A tyrosine on a strand of the sporulation protein YqfC, from Eubacteriales, sits among acidic and hydrophobic neighbours, and this patch is our target site. We approach it with a 90-residue minibinder. Every structure and every effect on binding here comes from a computer prediction, not a measurement.

Here is the target: MKNPVKNRKKDVEMLADSIGIPGTSVSLPVLTLIGNKEMYIENIKSIMEYDDTCVKVLTRRGVVYIAGERLDIGYLDEDEISIKGKIIEITFD

And here is the starting binder: SPPLYKAPPFTLKQKLTKDENGEPKLPVSLTIEKSDELISEEEHEKLKEEAKKEIREAMKEVEENKELSEEEKEYNLRQLKHMILIVENQ

Structure prediction before any mutation:
């Protein structure tokens, strides 16, 4: 860690324009919605449930429950998921 | 010293959702429940392979279902392939 805390605060403020995260932005979930047809969740821990009507995603801040119809994955990697379909409800546990 | 363990149980539940004709549209639902049970890395990989085998069997059932439209088959097969990917990433 060569960068001082001041440099990371600037990075957090640029990211925080959307959600206001102090200091440790890489560990918090970031949700982006494109209407009700596609969403992205960054900084996830794992997938807890998946079918055509429900996706449950474990994050540092708890479980994010996505309910919908004909849900589908756009992509999935170790810490990010894209969900497509008709998104009806998003609940934070 | 014994190897490190992680115990993430995989559960495939029979899905009871059916189309208007009573035929299954997605034969299983994937659930991954957190567990305090410790298992070896070898047992963990075995559970992943068993889950993937069950998903592939469901894929064969979808492919052989003559009452599904080609669009319904393609959607269900894609969903099952995504379940395999989720299991692989556990």
């Amino acid at each position: 860690m060569k960068n001082p805390v001041k440099n990371r605060k600037k990075d957090v403020e640029m990211l925080a324009d959307s959600i206001g995260i102090p200091g440790t932005s890489v560990s918090l979930p970031v949700l982006t919605l494109i209407g009700n047809k596609e969403m992205y969740i960054e900084n996830i821990k794992s997938i807890m449930e998946y079918d055509d009507t429900c996706v449950k995603v474990l994050t540092r801040r708890g479980v994010v429950y996505i309910a919908g119809e004909r849900l589908d994955i756009g992509y999935l990697d170790e810490d990010e998921i894209s969900i497509k379909g008709k998104i009806i409800e998003i609940t934070f546990d | 010293s014994p190897p490190l363990y992680k115990a993430p149980p995989f559960t495939l539940k029979q899905k009871l959702t059916k189309d208007e004709n009573g035929e299954p549209k997605l034969p299983v639902s994937l659930t991954i429940e957190k567990s305090d049970e410790l298992i070896s890395e070898e047992e963990h990989e075995k559970l992943k392979e068993e889950a993937k085998k069950e998903i592939r069997e469901a894929m064969k059932e979808v492919e052989e279902n003559k009452e599904l439209s080609e669009e319904e088959k393609e959607y269900n097969l894609r969903q099952l392939k995504h379940m395999i990917l989720i299991v692989e990433n556990q």

On the binder's third strand, Leu30 and Ile32 pair backbone to backbone with target Tyr50 and Met48. Its second helix sets Gln79, His82, Met83 and Ile86 against that same tyrosine. We compare each variant with the parent sequence, meaning the best design so far.

We begin with Leu30 to Glu, Gln79 to Lys and Asn89 to Met, and computed binding goes down sharply. Leu30 and Gln79 both hydrogen-bond to target Tyr50 in the parent sequence. The variant has no reliable placement, and we cannot separate the three edits.

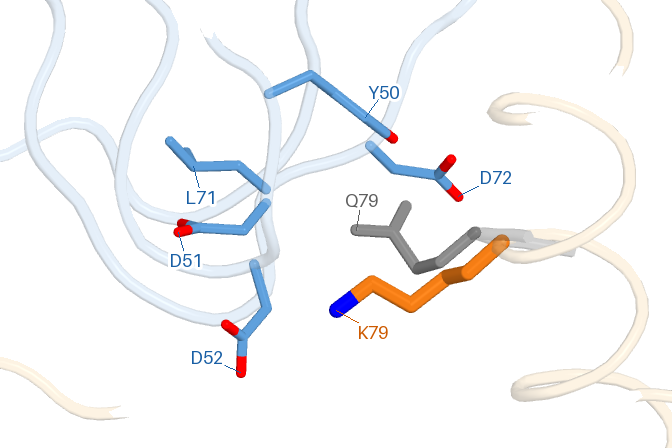
Gln79 to Lys, overlaid on the earlier pose, with the old side chain gray, the new one orange and target residues, including Tyr50 and Asp72, blue. Dashes in these pictures mark polar contacts in a single prediction; the text follows the consensus of the predictions, so the two can differ.

Glu71 to Leu with Gln90 to Arg scores far below the parent sequence. The original residues only graze the target, at Arg70 and at Ser46 and Ile47 respectively, so their contacts hardly explain why the complex becomes uncertain.

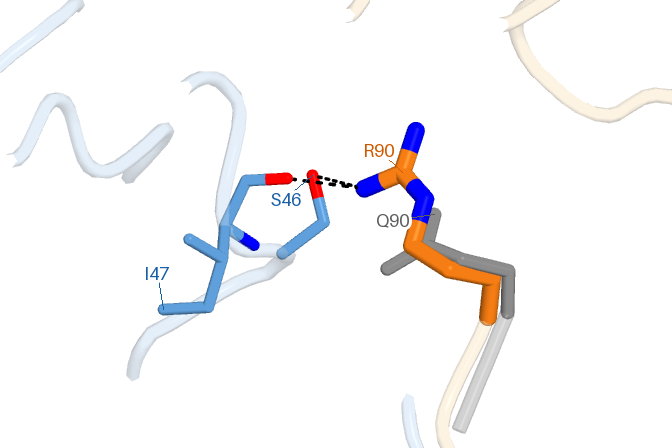
Gln90 to Arg beside target Ser46 and Ile47.

With Val28 to Pro, His82 to Asn and Leu85 to Arg, the modelled interaction gets stronger. Asn82 keeps histidine's contacts and adds a hydrogen bond to target Tyr50. Arg85 trades packing against target Leu76 for hydrogen bonds to the target backbone at Ile73 and Gly74, while Pro28 brushes target Asp51. The added polar bonds may help, though no edit earns the credit alone. All three carry forward.

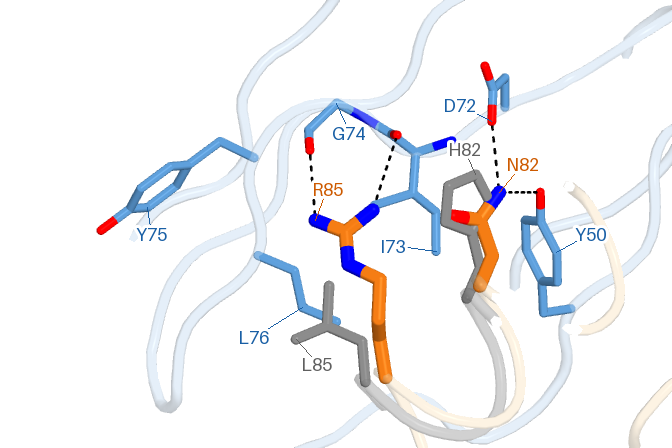
His82 to Asn and Leu85 to Arg near target Tyr50, Ile73 and Gly74, with the old binder overlaid on the new pose.

Glu23 to Gln with Pro27 to His outperforms this new parent sequence in silico. Position 23 makes no lasting contact, and His27 lies against target Asp52 as proline does. Removing a negative charge may suit this acidic site, but that is an inference. We keep both edits.

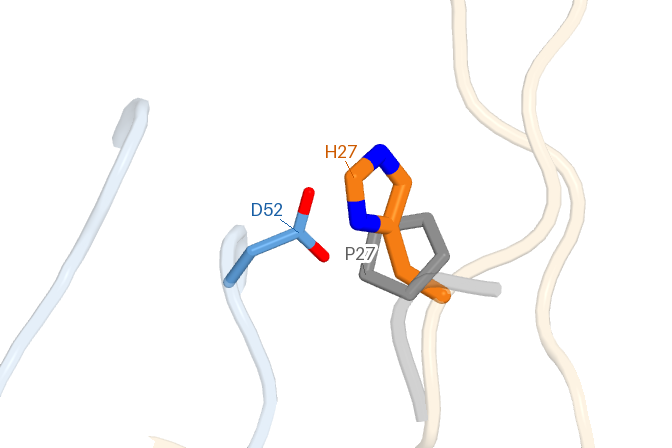
Pro27 to His beside target Asp52.

Leu30 to Glu, now alone, sends computed binding far down. The modelled complex becomes unreliable. Leucine's bond to target Tyr50 uses only backbone atoms, so a charged side chain probably disturbs how the strand sits.

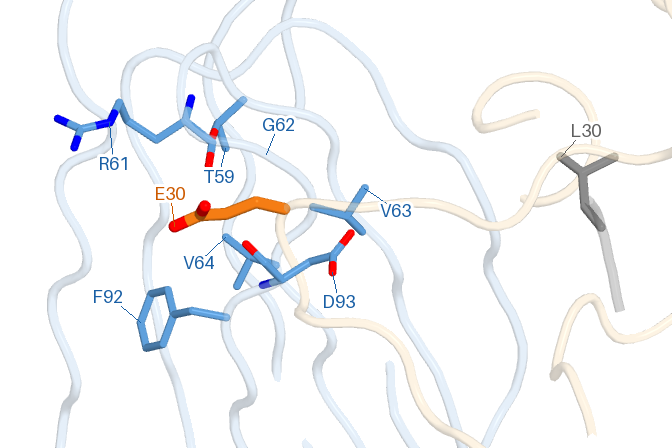
Leu30 to Glu, overlaid on the earlier pose, with target Thr59, Val63 and Phe92.

Leu30 to Met with Lys34 to Ile scores far below the parent sequence, and no dependable arrangement emerges. Lys34, on a loop, only skims target Ser46, whereas Leu30 pairs with the target strand, but either edit could be responsible.

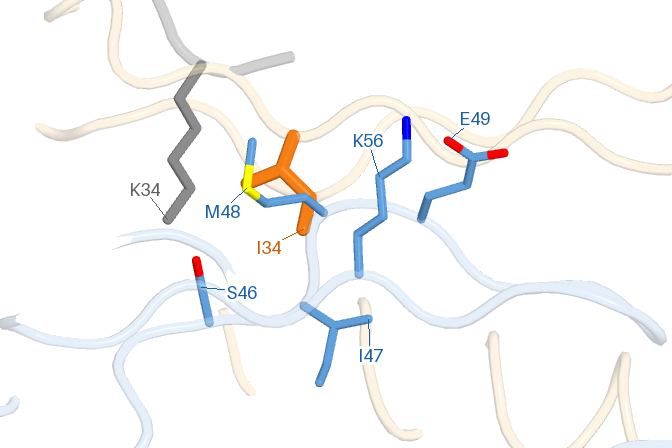
Lys34 to Ile, overlaid on the earlier pose, near target Ser46 and Met48.

Tyr75 to Arg with Asn89 to Lys leaves computed binding about level. Arg75 forms a salt bridge with target Asp52, giving up the ring's packing and its hydrogen bond to the backbone of target Leu71. Lys89 settles against target Leu76 and Asp77. Gains and losses may cancel, and neither edit is kept.

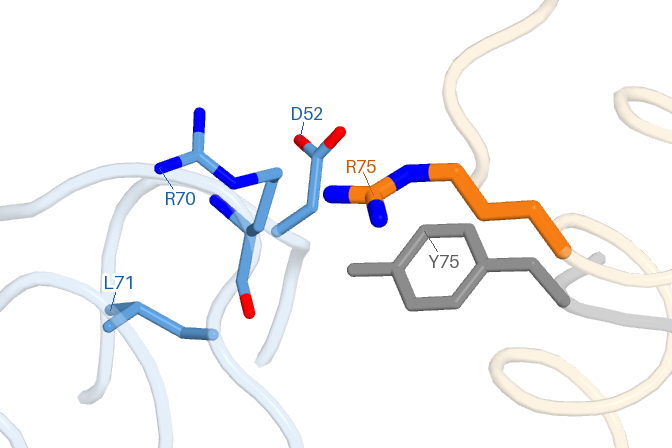
Tyr75 to Arg with target Asp52, Arg70 and Leu71.

Pair Tyr75 to Arg with Arg85 to Phe, and the modelled interaction gets weaker. This time Arg75 finds no stable partner. Phe85 still rests on target Leu76 but cannot hydrogen-bond to the backbone of target Gly74. Either loss could contribute.

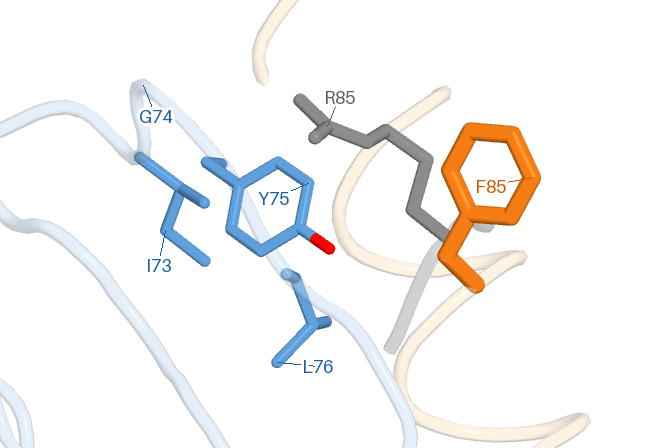
Arg85 to Phe near target Gly74 and Leu76.

Glu71 to Asp scores on a par with the parent sequence and is not retained. The shorter acid gains a salt bridge to target Arg70, perhaps worth little because water competes for such charges.

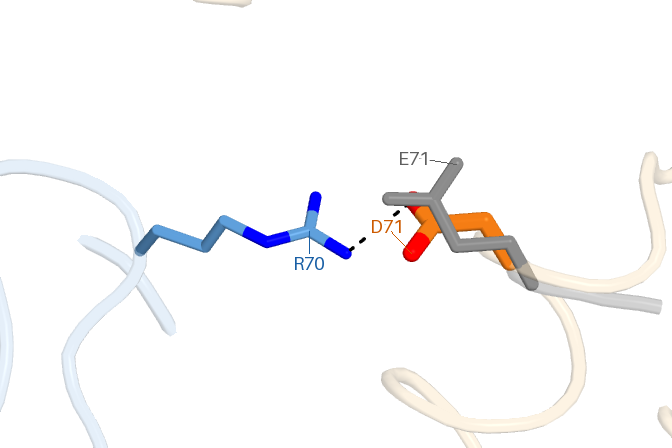
Glu71 to Asp beside target Arg70.

Leu30 to Ala underperforms heavily in silico. The backbone bond to target Tyr50 survives, so that bond is not enough. A larger hydrophobic side chain may be needed to support the binder's strand.

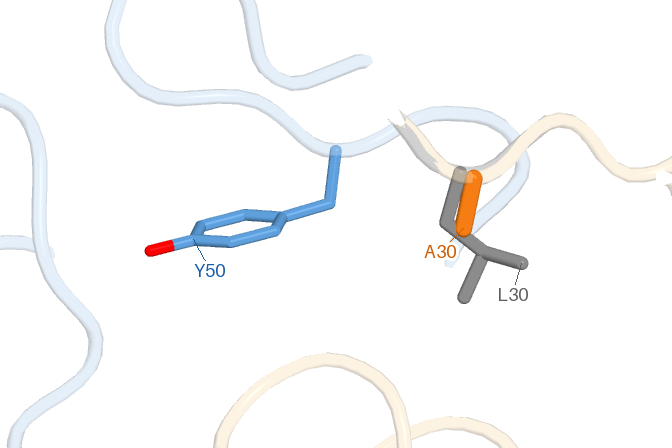
Leu30 to Ala beside target Tyr50.

With Leu30 to Val, computed binding goes up, and this variant becomes the parent sequence. The same backbone bond persists, and binder Gln90 gains a hydrogen bond to the backbone of target Ile47. Valine favors strands and has more hydrophobic bulk than alanine, which plausibly suits this position.

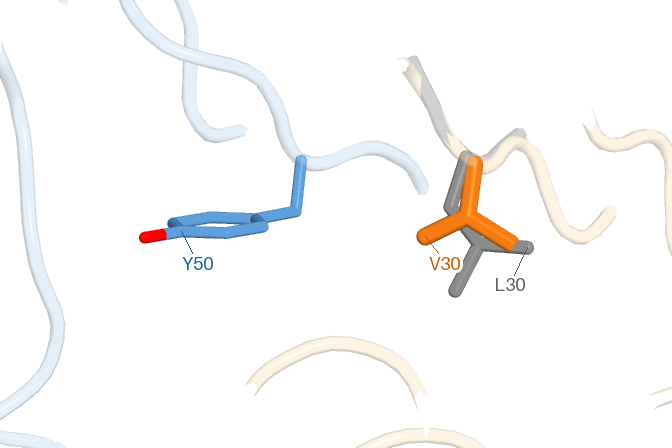
Leu30 to Val beside target Tyr50.

Thr31 to Val, Asn82 to Gln and Arg85 to Gln together make the modelled interaction much weaker. In the parent sequence, Asn82 and Arg85 hydrogen-bond to target Tyr50, Asp72 and Gly74. Altering their reach could spoil those bonds, but we have no trustworthy structure, and the strand edit may matter too.

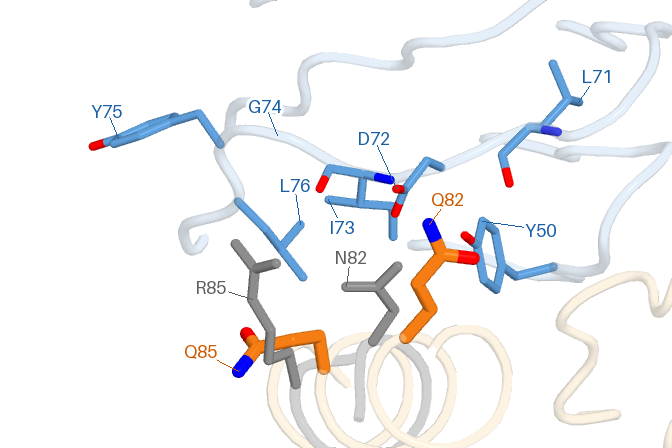
Asn82 to Gln and Arg85 to Gln, overlaid on the earlier pose, near target Tyr50, Asp72 and Gly74.

Glu71 to Gln, Glu72 to Leu and Ile86 to Val give a variant that scores far below the parent sequence. Leu72 cannot keep the salt bridge to target Arg70, and the smaller Val86 holds target Ile47 and Tyr50 but no longer reaches Ile73. Lost charge pairing and lost packing are both plausible causes.

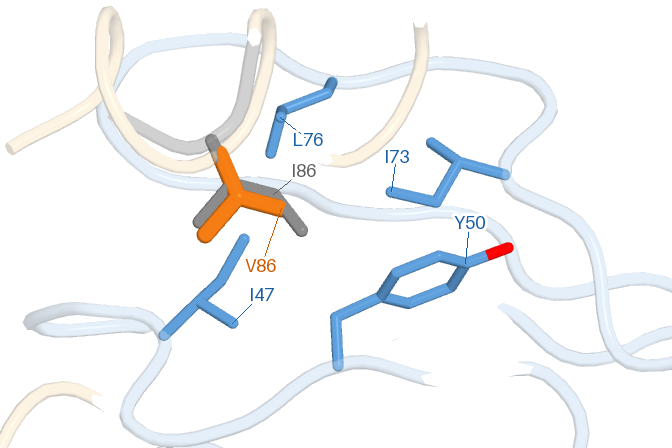
Ile86 to Val among target Ile47, Tyr50 and Ile73, with the old binder overlaid on the new pose.

Take Thr31 to Val by itself, and computed binding drops steeply. Threonine lightly touches target Met48 and Glu49, while valine presses against Glu49. The two are similar in size, so the cost may lie in putting a methyl where a hydroxyl was, next to an acid.

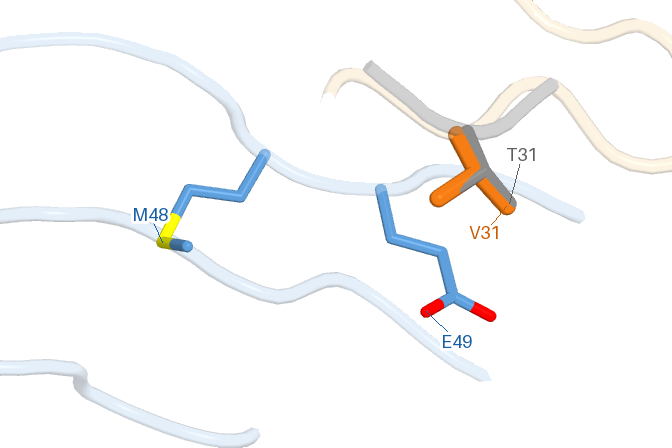
Thr31 to Val near target Met48 and Glu49, with the old binder overlaid on the new pose.

Thr31 to Val with Gln79 to Leu also underperforms by a wide margin in silico. Leu79 contacts target Tyr50, Asp51 and Asp52 but forfeits glutamine's hydrogen bond to the tyrosine. Since Val31 is costly alone, we learn only that leucine does not rescue it.

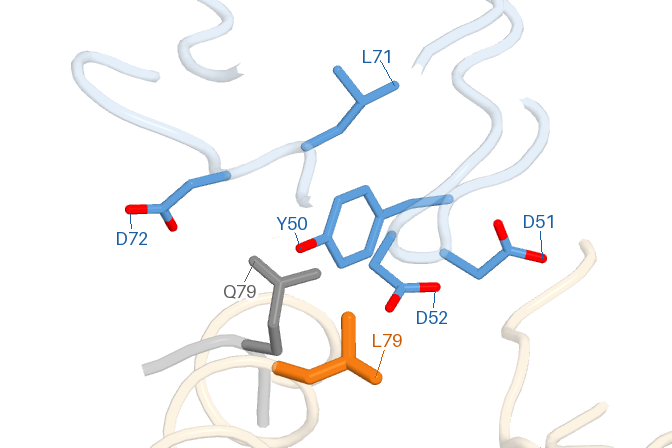
Gln79 to Leu with target Tyr50, Asp51 and Asp52.

Val30 to Leu with Asn65 to His scores above the parent sequence, and both edits carry forward. Leu30 keeps the backbone bond to target Tyr50, and binder Gln79 regains its bond to the backbone of target Leu71. Valine's earlier advantage over leucine points to His65 as the helpful edit, yet this loop position has no steady contact to explain it.

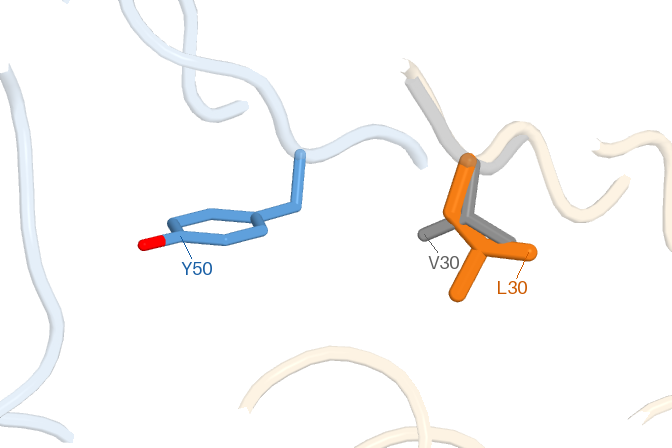
Val30 to Leu beside target Tyr50.

Gln90 to Leu leaves the modelled interaction essentially unchanged and is set aside. The binder's terminal residue loses its faint touch on target Ser46 and Ile47, which apparently contributes little.

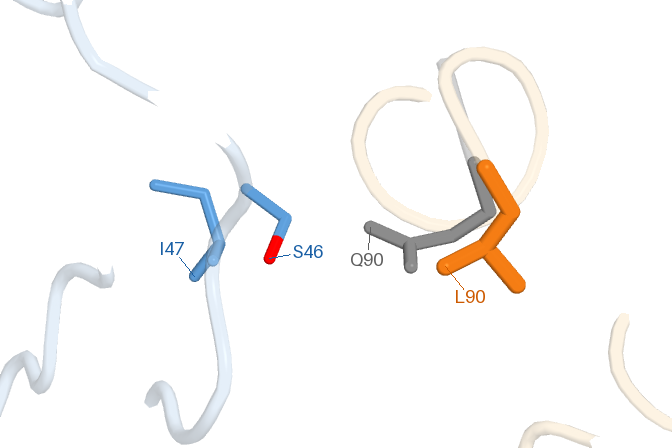
Gln90 to Leu near target Ser46 and Ile47.

With Arg85 to Met, computed binding holds about steady, so arginine stays. Methionine lacks the hydrogen bond to the backbone of target Gly74, but lies against target Ile73 and Leu76, and that packing may compensate.

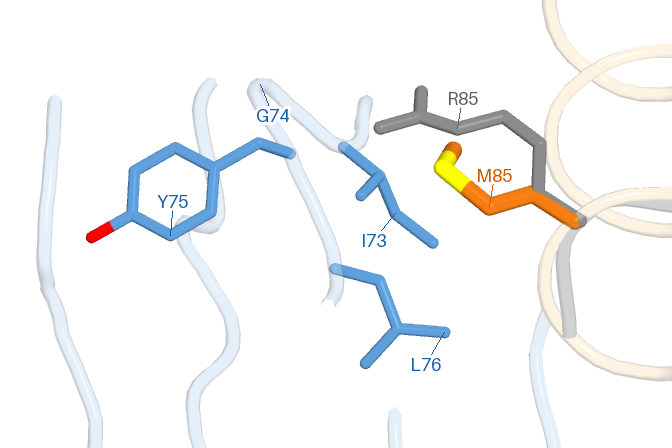
Arg85 to Met with target Ile73, Gly74 and Leu76.

Arg85 to Leu scores about even with the parent sequence and is not adopted. Leucine keeps the contact with target Leu76 without bonding to target Gly74, again suggesting that this bond is dispensable.

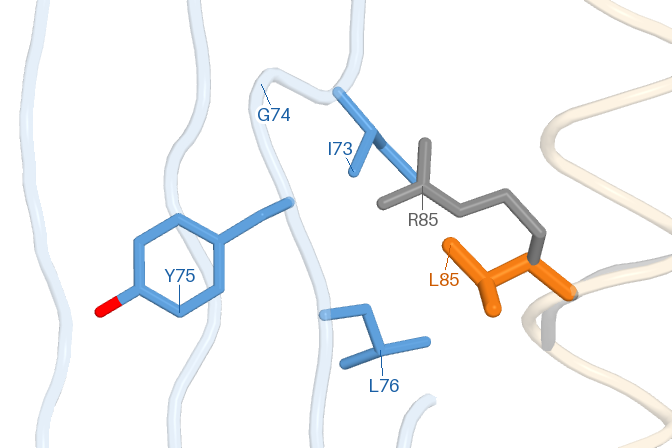
Arg85 to Leu with target Gly74 and Leu76.

Our best design therefore carries Glu23 to Gln, Pro27 to His, Val28 to Pro, Asn65 to His, His82 to Asn and Leu85 to Arg, with leucine back at position 30. It scores far above the start, and its interface is predicted with confidence.

Here is its sequence: SPPLYKAPPFTLKQKLTKDENGQPKLHPSLTIEKSDELISEEEHEKLKEEAKKEIREAMKEVEEHKELSEEEKEYNLRQLKNMIRIVENQ

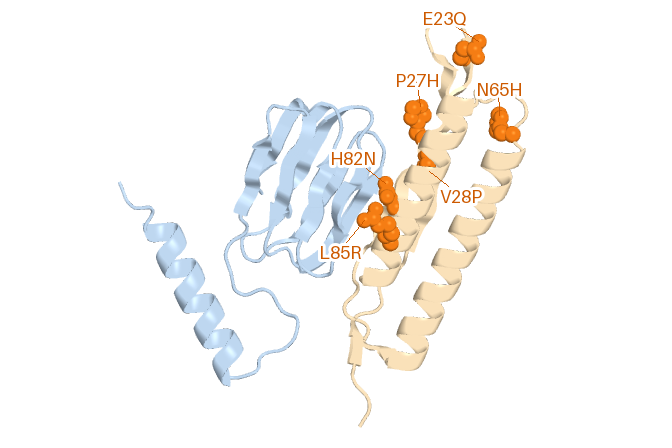
The whole final complex, with the target pale blue, the binder pale orange and side chains that differ from the start as orange spheres.

So what does this target want? The predictions favor a binder strand that pairs with target Met48 and Tyr50, with leucine or valine at binder position 30 and threonine at 31. On the helix, they favor surrounding target Tyr50 with the hydrogen-bonding amides of Gln79 and Asn82 and the hydrophobic Met83 and Ile86, although none is tested alone. The best model also sets binder Tyr75 against target Asp52 and Arg70, and matches charges: Glu71 and Glu72 face target Arg70, and Arg78 faces target Asp72.

Binder position 85 accepts arginine, methionine or leucine, all of which reach target Leu76, and position 90 tolerates leucine. What the predictions most clearly disfavor is on the binder's strand: glutamate or alanine at position 30, and valine at position 31.